# A minibinder against the oxidoreductase YrkL

The surface that this binder covers on YrkL, an NAD(P)H oxidoreductase from an unclassified Geomicrobium, combines a β-strand edge with the side of a helix. The strand offers backbone hydrogen bonds, while the helix presents nonpolar side chains bordered by polar and charged ones. All structures and binding changes described here are computational predictions, not experimental observations.

The target sequence, which may be one domain of the protein: MHYIIYMHPSKDSFNGQVLQTFEQALKQRGNEEVYVKHLYESFTDVVLSDTEYEDTLNGVYAEDVQREHQMLQAAKTITLIFPIWWGSFPAIGKGYLDRVLSYGFAFELENETPIPKMNNKPLGLIYTTGSPETEWNKAEKKSFRRNC

The starting binder, 69 residues long: MSDPDLYKIIIEESGSEDNSDVFEERKEDVEELPKSFNTDRYKLIDYKIYPIDPNRFRATLTVEKVPKQ

Structure prediction before any mutation:
Amino acid sequence: MHYIIYMHPSKDSFNGQVLQTFEQALKQRGNEEVYVKHLYESFTDVVLSDTEYEDTLNGVYAEDVQREHQMLQAAKTITLIFPIWWGSFPAIGKGYLDRVLSYGFAFELENETPIPKMNNKPLGLIYTTGSPETEWNKAEKKSFRRNC
Amino acid sequence: MSDPDLYKIIIEESGSEDNSDVFEERKEDVEELPKSFNTDRYKLIDYKIYPIDPNRFRATLTVEKVPKQ
Repeated sequence: MHYIIYMHPSKDSFNGQVLQTFEQALKQRGNEEVYVKHLYESFTDVVLSDTEYEDTLNGVYAEDVQREHQMLQAAKTITLIFPIWWGSFPAIGKGYLDRVLSYGFAFELENETPIPKMNNKPLGLIYTTGSPETEWNKAEKKSFRRNC
Repeated sequence: MSDPDLYKIIIEESGSEDNSDVFEERKEDVEELPKSFNTDRYKLIDYKIYPIDPNRFRATLTVEKVPKQ
């Protein structure tokens, strides 16, 4: 299967068009199953606690993280779709990476250098820049009028 | 002079020698994306694909949002 991790709150957005287009391309190619993880709907606990961090070093993972590991291991390909906000992933995307793509699963240290452990799978980043019209942009326009 | 209706899509793909067949499929899948961004809402302005090394490539699309009529 192809696993897509979608890191935008709206499906009706420029990122949503990117998702729809890429999902369609994958389905057209090979009849592989395509699964989309909508982070804003189904992975909202994004803070890595001290307890979880220590547990991870001992190979103990939370149930939601274990389910993601199973999906990532079963995937033929992995794709992250996200906007660049403030030069990086959205906060929810960083939280997913912190908790799921952790030490012992996604990478290990070799001479203090991260070594990816998922090199046997194609990994794609599809990200967007620019200032698309979003619900926040519409809210900003309304706020500007009220304040004038 | 920034245009708020001009968007970029950046694609960065990584594979390995062990998955070269699947990696080549991803190149082909990425090459389908430009065809899907010439619609009533969006116009493709530019598309480039760059090899980085045998197991990595980058592609960029520049897309303009078509104004509503």

The binder's first strand, residues 7 to 14, pairs with the target strand between Leu123 and Thr129. Its first helix and the following loop lie along the target helix that runs from Phe14 to Arg29. Each design is made from, and compared with, the working design, meaning the best so far.

## K65R

Binder Lys65, in the third strand, has no lasting contact with the target. Its replacement by arginine is predicted to be neutral. Arg65 finds no partner either, and the starting sequence remains the working design.

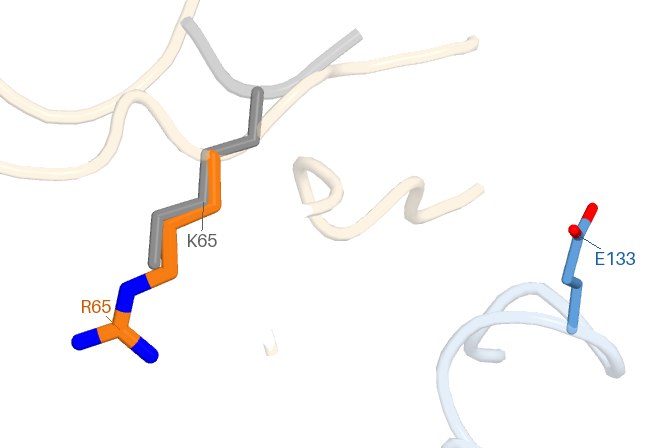
K65R near target Glu133, with the old side chain in gray, the new one in orange and the target in blue. Throughout, dashed lines are the polar contacts of just the one model drawn; only those that persist from model to model count as bonds in the text.

## N19R and E28N

Binder Asn19 hydrogen-bonds to the backbone of target Asn120 and rests on Pro122, while binder Glu28 forms a salt bridge with target Arg29. With both replaced, predicted affinity is essentially unchanged. Arg19 only grazes target Asn120, and Asn28 only grazes target Arg29. The original contacts may be dispensable, or offset by a new salt bridge from binder Arg41 to target Asp12.

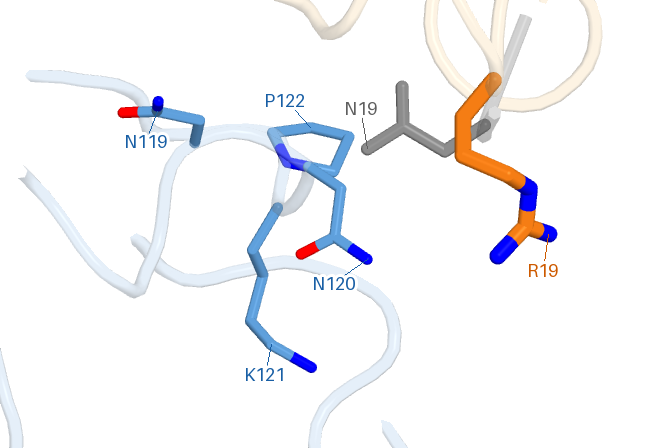
N19R beside target Asn119, Asn120, Lys121 and Pro122.

## I9L and E13R

In the pairing strand, binder Ile9 touches target Phe14 and Val18, and binder Glu13 lies over target Gly124. Predicted affinity decreases sharply. Leu9 exchanges target Phe14 for Ile126, and Arg13 adds a hydrogen bond to target Thr79. Poorer packing against Phe14 could be responsible, but so could the charge reversal.

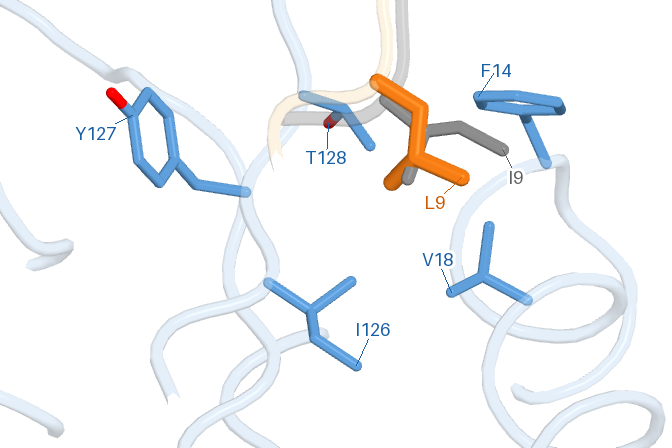
I9L among target Phe14, Val18 and Ile126, with the old binder superimposed on the new pose.

## Y7F and F37Y

Binder Tyr7 leans on target Phe14, and binder Phe37, in the loop after the helix, covers target Phe14, Gln17, Val18 and Thr21. The pair of replacements is predicted to be neutral. Phe7 also reaches target Gly130, while Tyr37 leaves target Phe14 and Val18 but hydrogen-bonds to Gln17. Gains and losses may balance.

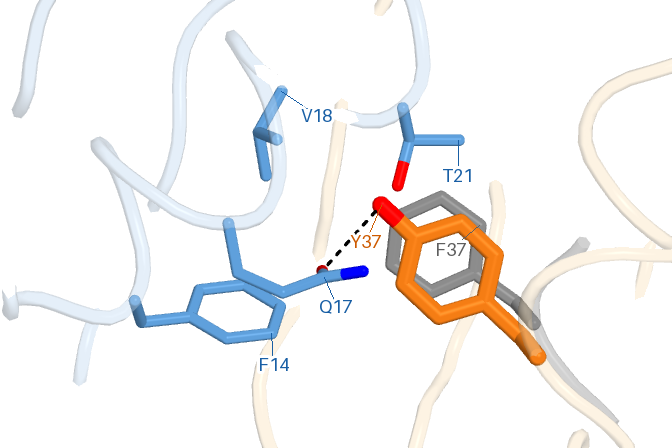
F37Y with target Phe14, Gln17, Val18 and Thr21.

## D29K and F37L

Asp29, in the binder helix, touches target Leu26 and forms a salt bridge with Arg29; binder Phe37 covers the patch around target Phe14. This design is predicted to be deleterious. Lys29 hydrogen-bonds to the backbone of target Ala25, and Leu37 reaches only target Val18 and Thr21. Both the lost charge pair and the smaller covering surface plausibly contribute.

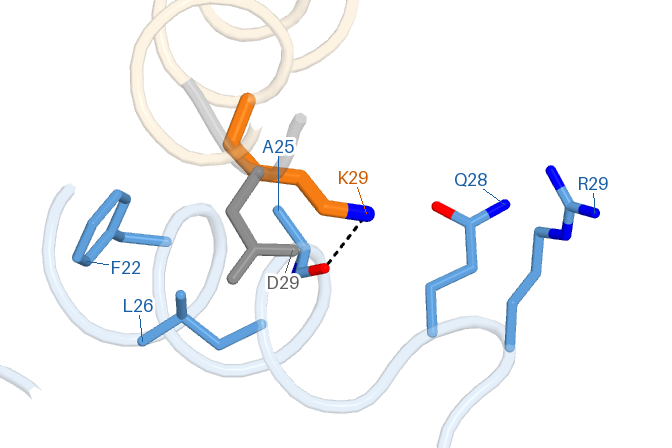
D29K facing target Ala25, Leu26 and Arg29.

## R26K

From the binder helix, Arg26 hydrogen-bonds to target Thr77 and Thr79 and lies against Pro122. With lysine here, predicted affinity decreases. Lys26 keeps the bond to target Thr79 but loses the bond to Thr77 and the Pro122 contact. Since charge is conserved, arginine's reach and broad, flat end probably matter more than its charge.

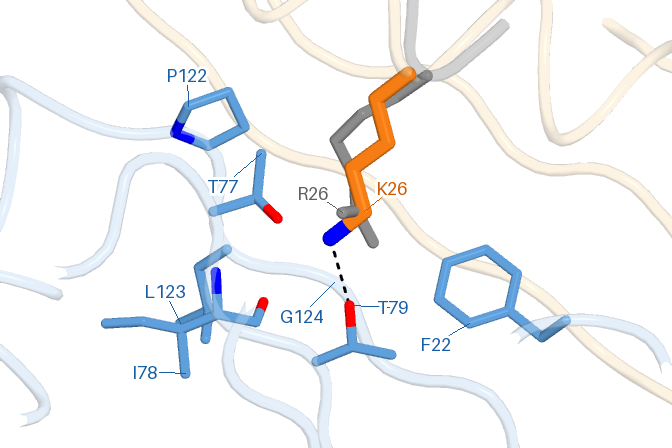
R26K near target Thr77, Thr79 and Pro122.

## I11L and F37H

Ile11, in the binder strand, meets target Ile126, and binder Phe37 spans the target helix from Phe14 to Thr21. Together the replacements are predicted to be strongly deleterious. Leu11 preserves its contact, whereas His37 retains only target Thr21. The smaller, more polar ring is the likelier cause, although it is not tested alone.

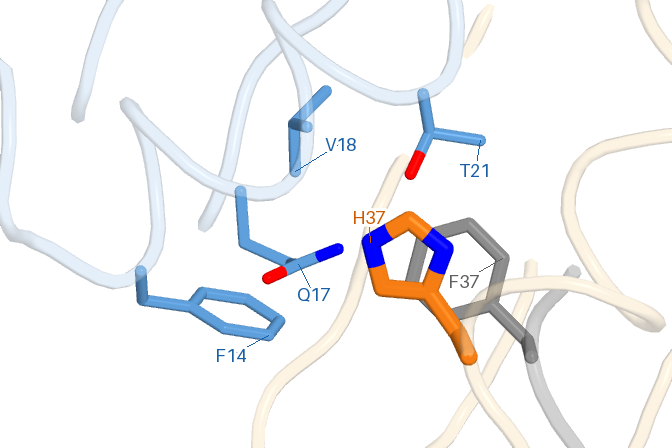
F37H with target Phe14, Gln17, Val18 and Thr21.

## F37E

Here binder Phe37, lying on the same largely nonpolar patch, is the only residue replaced. A large decrease in predicted affinity follows. Glu37 makes no stable contact, and neighbouring binder Ser36 leaves target Thr21. A carboxylate is costly to strip of water, which probably makes it a poor cover for this surface.

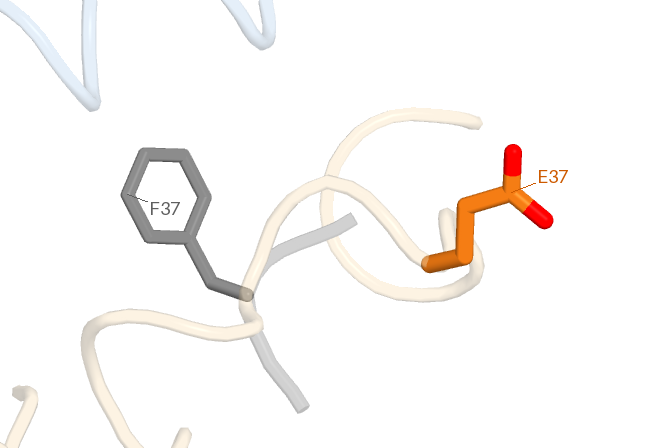
F37E, with the old binder superimposed on the new pose.

## L33N

Binder Leu33 sits between the two helices, against target Thr21 and Phe22. Asparagine is predicted to be deleterious. It has no persistent target partner, and binder Arg26, Asp29 and Ser36 also lose some packing. A nonpolar residue here appears to help seat the whole helix.

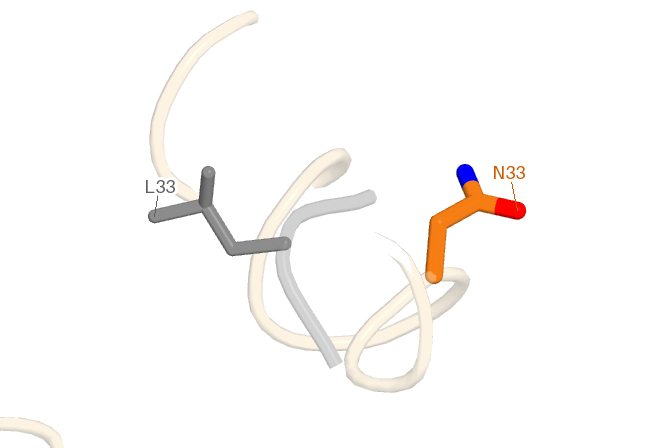
L33N, with the old binder overlaid on the new pose.

## Y7R and E13F

Near opposite ends of the binder strand, Tyr7 touches target Phe14 and Glu13 touches target Gly124. Predicted affinity increases, and this becomes the working design. Arg7 keeps target Phe14 and adds Ser131, while Phe13 meets target Phe22, Leu123, Gly124 and Ile126. Exchanging a carboxylate for a ring in these nonpolar surroundings is a plausible explanation, but neither replacement is isolated. Binder Arg26 meanwhile loses its hydrogen bond to target Thr77, and binder Glu12 its bond to target Tyr127.

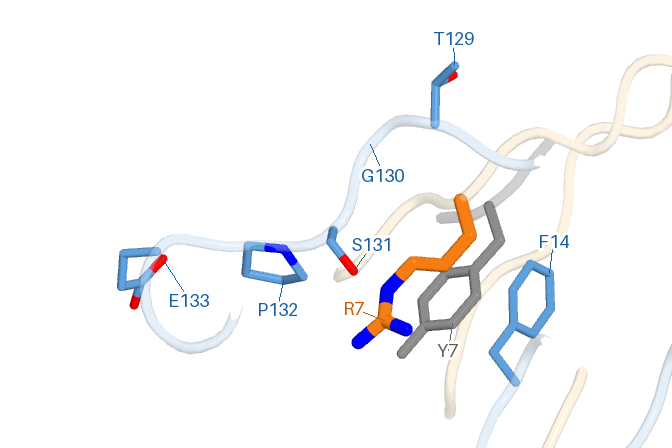
Y7R beside target Phe14, Gly130, Ser131 and Pro132.

## R26Y

In the new working design, binder Arg26 rests on target Leu26, near the positive charge of target Arg29. Tyrosine is predicted to be beneficial and is carried forward with Y7R and E13F. Tyr26 lies against target Phe22, Thr77 and Gly124 and hydrogen-bonds to Thr79. Binder Phe13 shifts from target Phe22, Gly124 and Ile126 toward Pro122, and binder Glu12 regains target Tyr127. Tyrosine probably supplies the flat surface that lysine lacks while relieving charge repulsion.

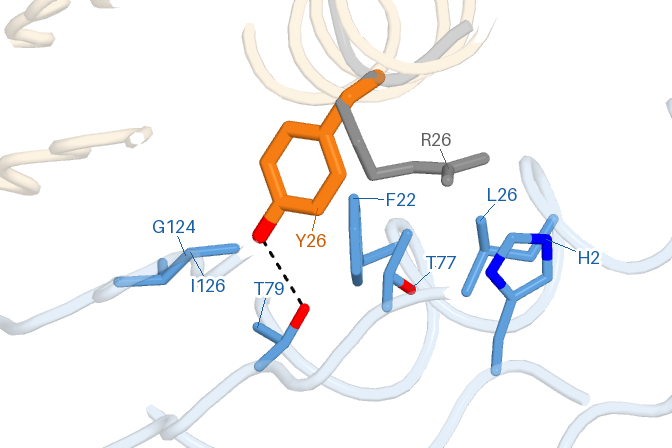
R26Y among target Phe22, Leu26, Thr77, Thr79 and Gly124.

## I10H

Binder Ile10 engages target Tyr127 through both backbone pairing and side-chain packing. Histidine leaves predicted affinity about the same. It preserves both interactions and adds a hydrogen bond to target Thr129, which may merely replace a bond to water. The working design keeps isoleucine.

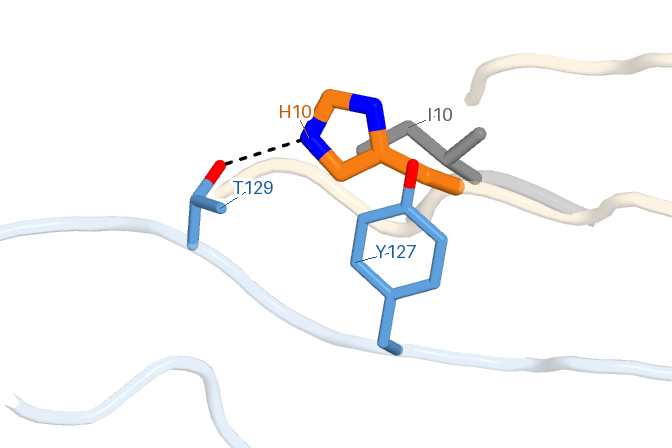
I10H with target Tyr127 and Thr129.

## I10S

The same binder Ile10, lying on target Tyr127, now becomes serine. The replacement is predicted to be neutral. Ser10 maintains the backbone bond and still touches that tyrosine, suggesting that pairing matters more here than side-chain size.

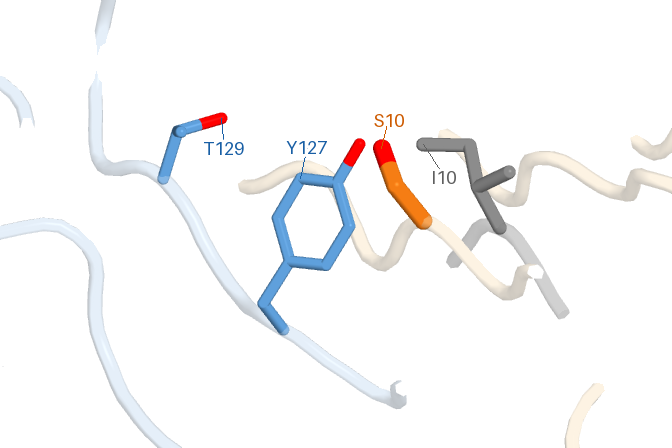
I10S with target Tyr127 and Thr129.

## K8D and I10H

Binder Lys8 and Ile10 pair with the backbone of target Thr129 and Tyr127, respectively. No appreciable change in predicted affinity results. Both backbone bonds persist, and His10 again bonds to target Thr129. The charge reversal is probably tolerated because binder position 8 interacts through its main chain.

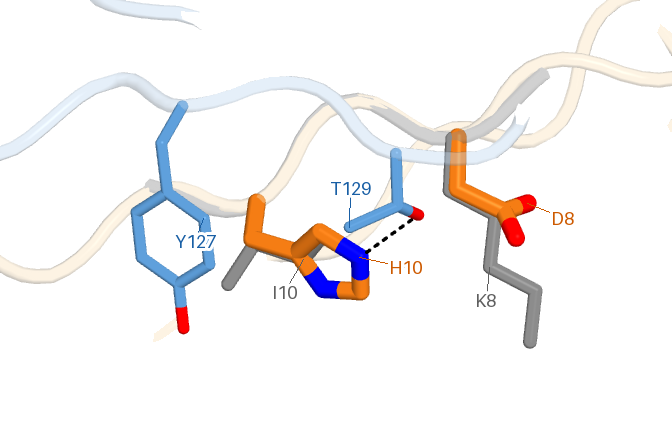
K8D and I10H opposite target Tyr127 and Thr129.

## I9Y and V30T

Binder Ile9 fits against target Phe14 and Val18, while Val30, in the binder helix, just brushes target Phe22. This design is predicted to be strongly deleterious. Tyr9 keeps both partners and adds target Thr128, and Thr30 settles on target Phe22, so the new contacts do not explain the result. Binder Asp29 loses target Phe22 and binder Ser36 its hydrogen bond to target Thr21, perhaps because the bulky ring or the polar threonine disturbs the helix.

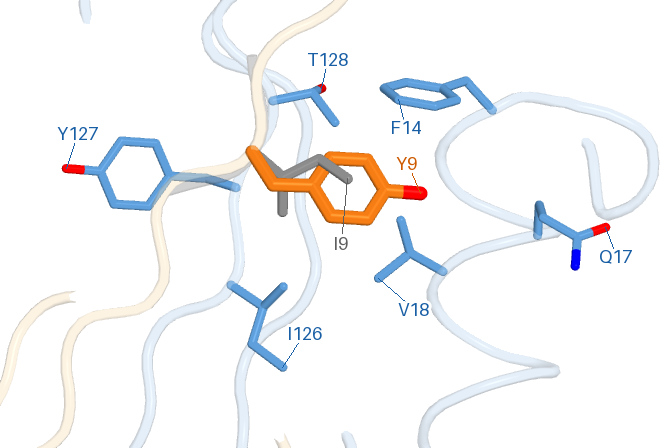
I9Y among target Phe14, Val18, Ile126 and Thr128.

## F13L and G15F

Binder Phe13 lies on target Pro122 and Leu123, and Gly15, in the next binder loop, lightly touches that proline. Predicted affinity decreases greatly. Leu13 only skims target Leu123 and Gly124, Phe15 finds no stable partner, and packing between the helices thins. Either the missing ring at position 13 or the loss of glycine's flexibility could be the cause.

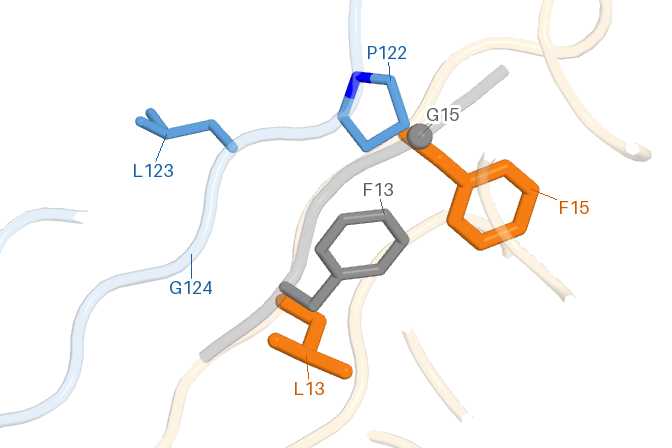
F13L and G15F near target Pro122, Leu123 and Gly124.

## V22I

Val22, early in the binder helix, contacts target Lys76 and Pro122. Isoleucine is predicted to be neutral. It keeps both partners, so there seems to be room for the extra carbon, although binder Glu25 loses its salt bridge to target Lys76.

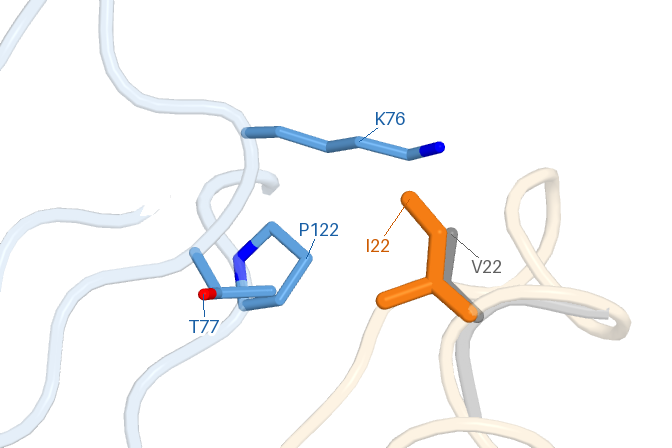
V22I beside target Lys76, Thr77 and Pro122.

## G15V and S36T

Binder Gly15 grazes target Pro122, and binder Ser36, late in the helix, hydrogen-bonds to target Thr21. Predicted affinity holds roughly steady. Val15 makes fuller contact with the proline, while Thr36 loses the hydrogen bond. The effects may cancel, or both may be small.

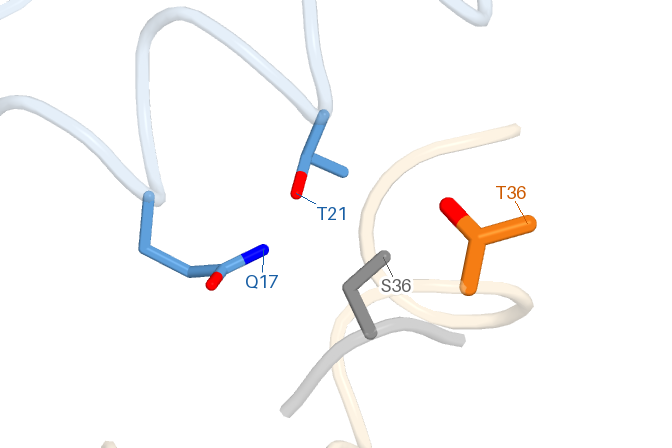
S36T with target Gln17 and Thr21.

## E12Y

Binder Glu12 pairs with the backbone of target Leu125, and also touches and hydrogen-bonds to target Tyr127. Tyrosine is predicted to be neutral. Tyr12 retains only the backbone bond, which suggests that the side-chain interaction contributes little.

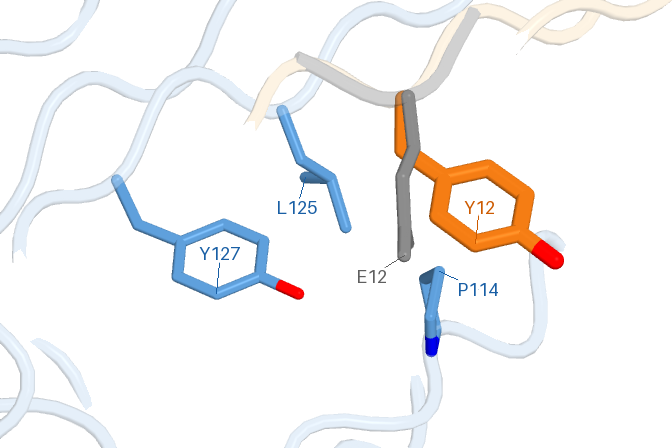
E12Y near target Pro114, Leu125 and Tyr127.

## The final design and what YrkL favors

The best design carries Y7R, E13F and R26Y, and its predicted affinity is far higher than that of the starting binder.

Its sequence: MSDPDLRKIIIEFSGSEDNSDVFEEYKEDVEELPKSFNTDRYKLIDYKIYPIDPNRFRATLTVEKVPKQ

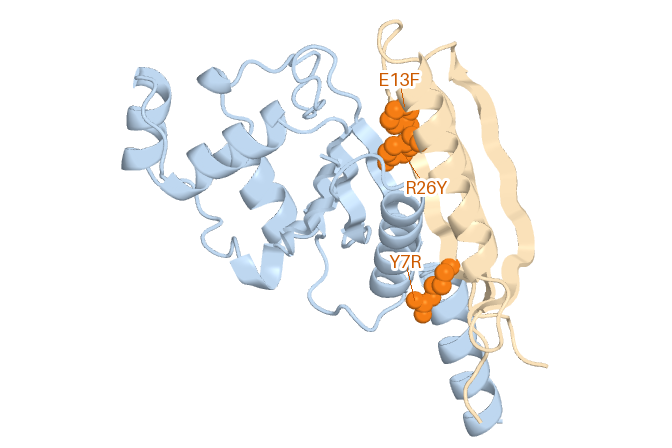
The final complex, with the target in pale blue, the binder in pale orange and side chains that differ from the start as orange spheres.

The predictions favor a binder that pairs with the target's strand edge and covers the nonpolar surface beside it. Binder positions 8, 10, 12 and 14 supply the backbone bonds. The first three accept the side chains tried, and an extra hydrogen bond from position 10 brings no predicted gain.

The packing positions are more selective. Binder position 37 favors phenylalanine or tyrosine against the target helix, and position 33 favors nonpolar leucine over asparagine. Position 26 does best with tyrosine, which combines packing on target Phe22 with a hydrogen bond to target Thr79. Isoleucine at binder position 9, phenylalanine at 13 alongside arginine at 7, and an acidic residue at 29 facing target Arg29 are also favored, though this evidence comes from paired replacements.

The clearest choices to avoid in the binder are glutamate at 37, asparagine at 33 and lysine at 26. Reshaping Ile9 or shrinking the rings at 13 and 37 also looks risky in the predictions, even when the new side chain is nonpolar.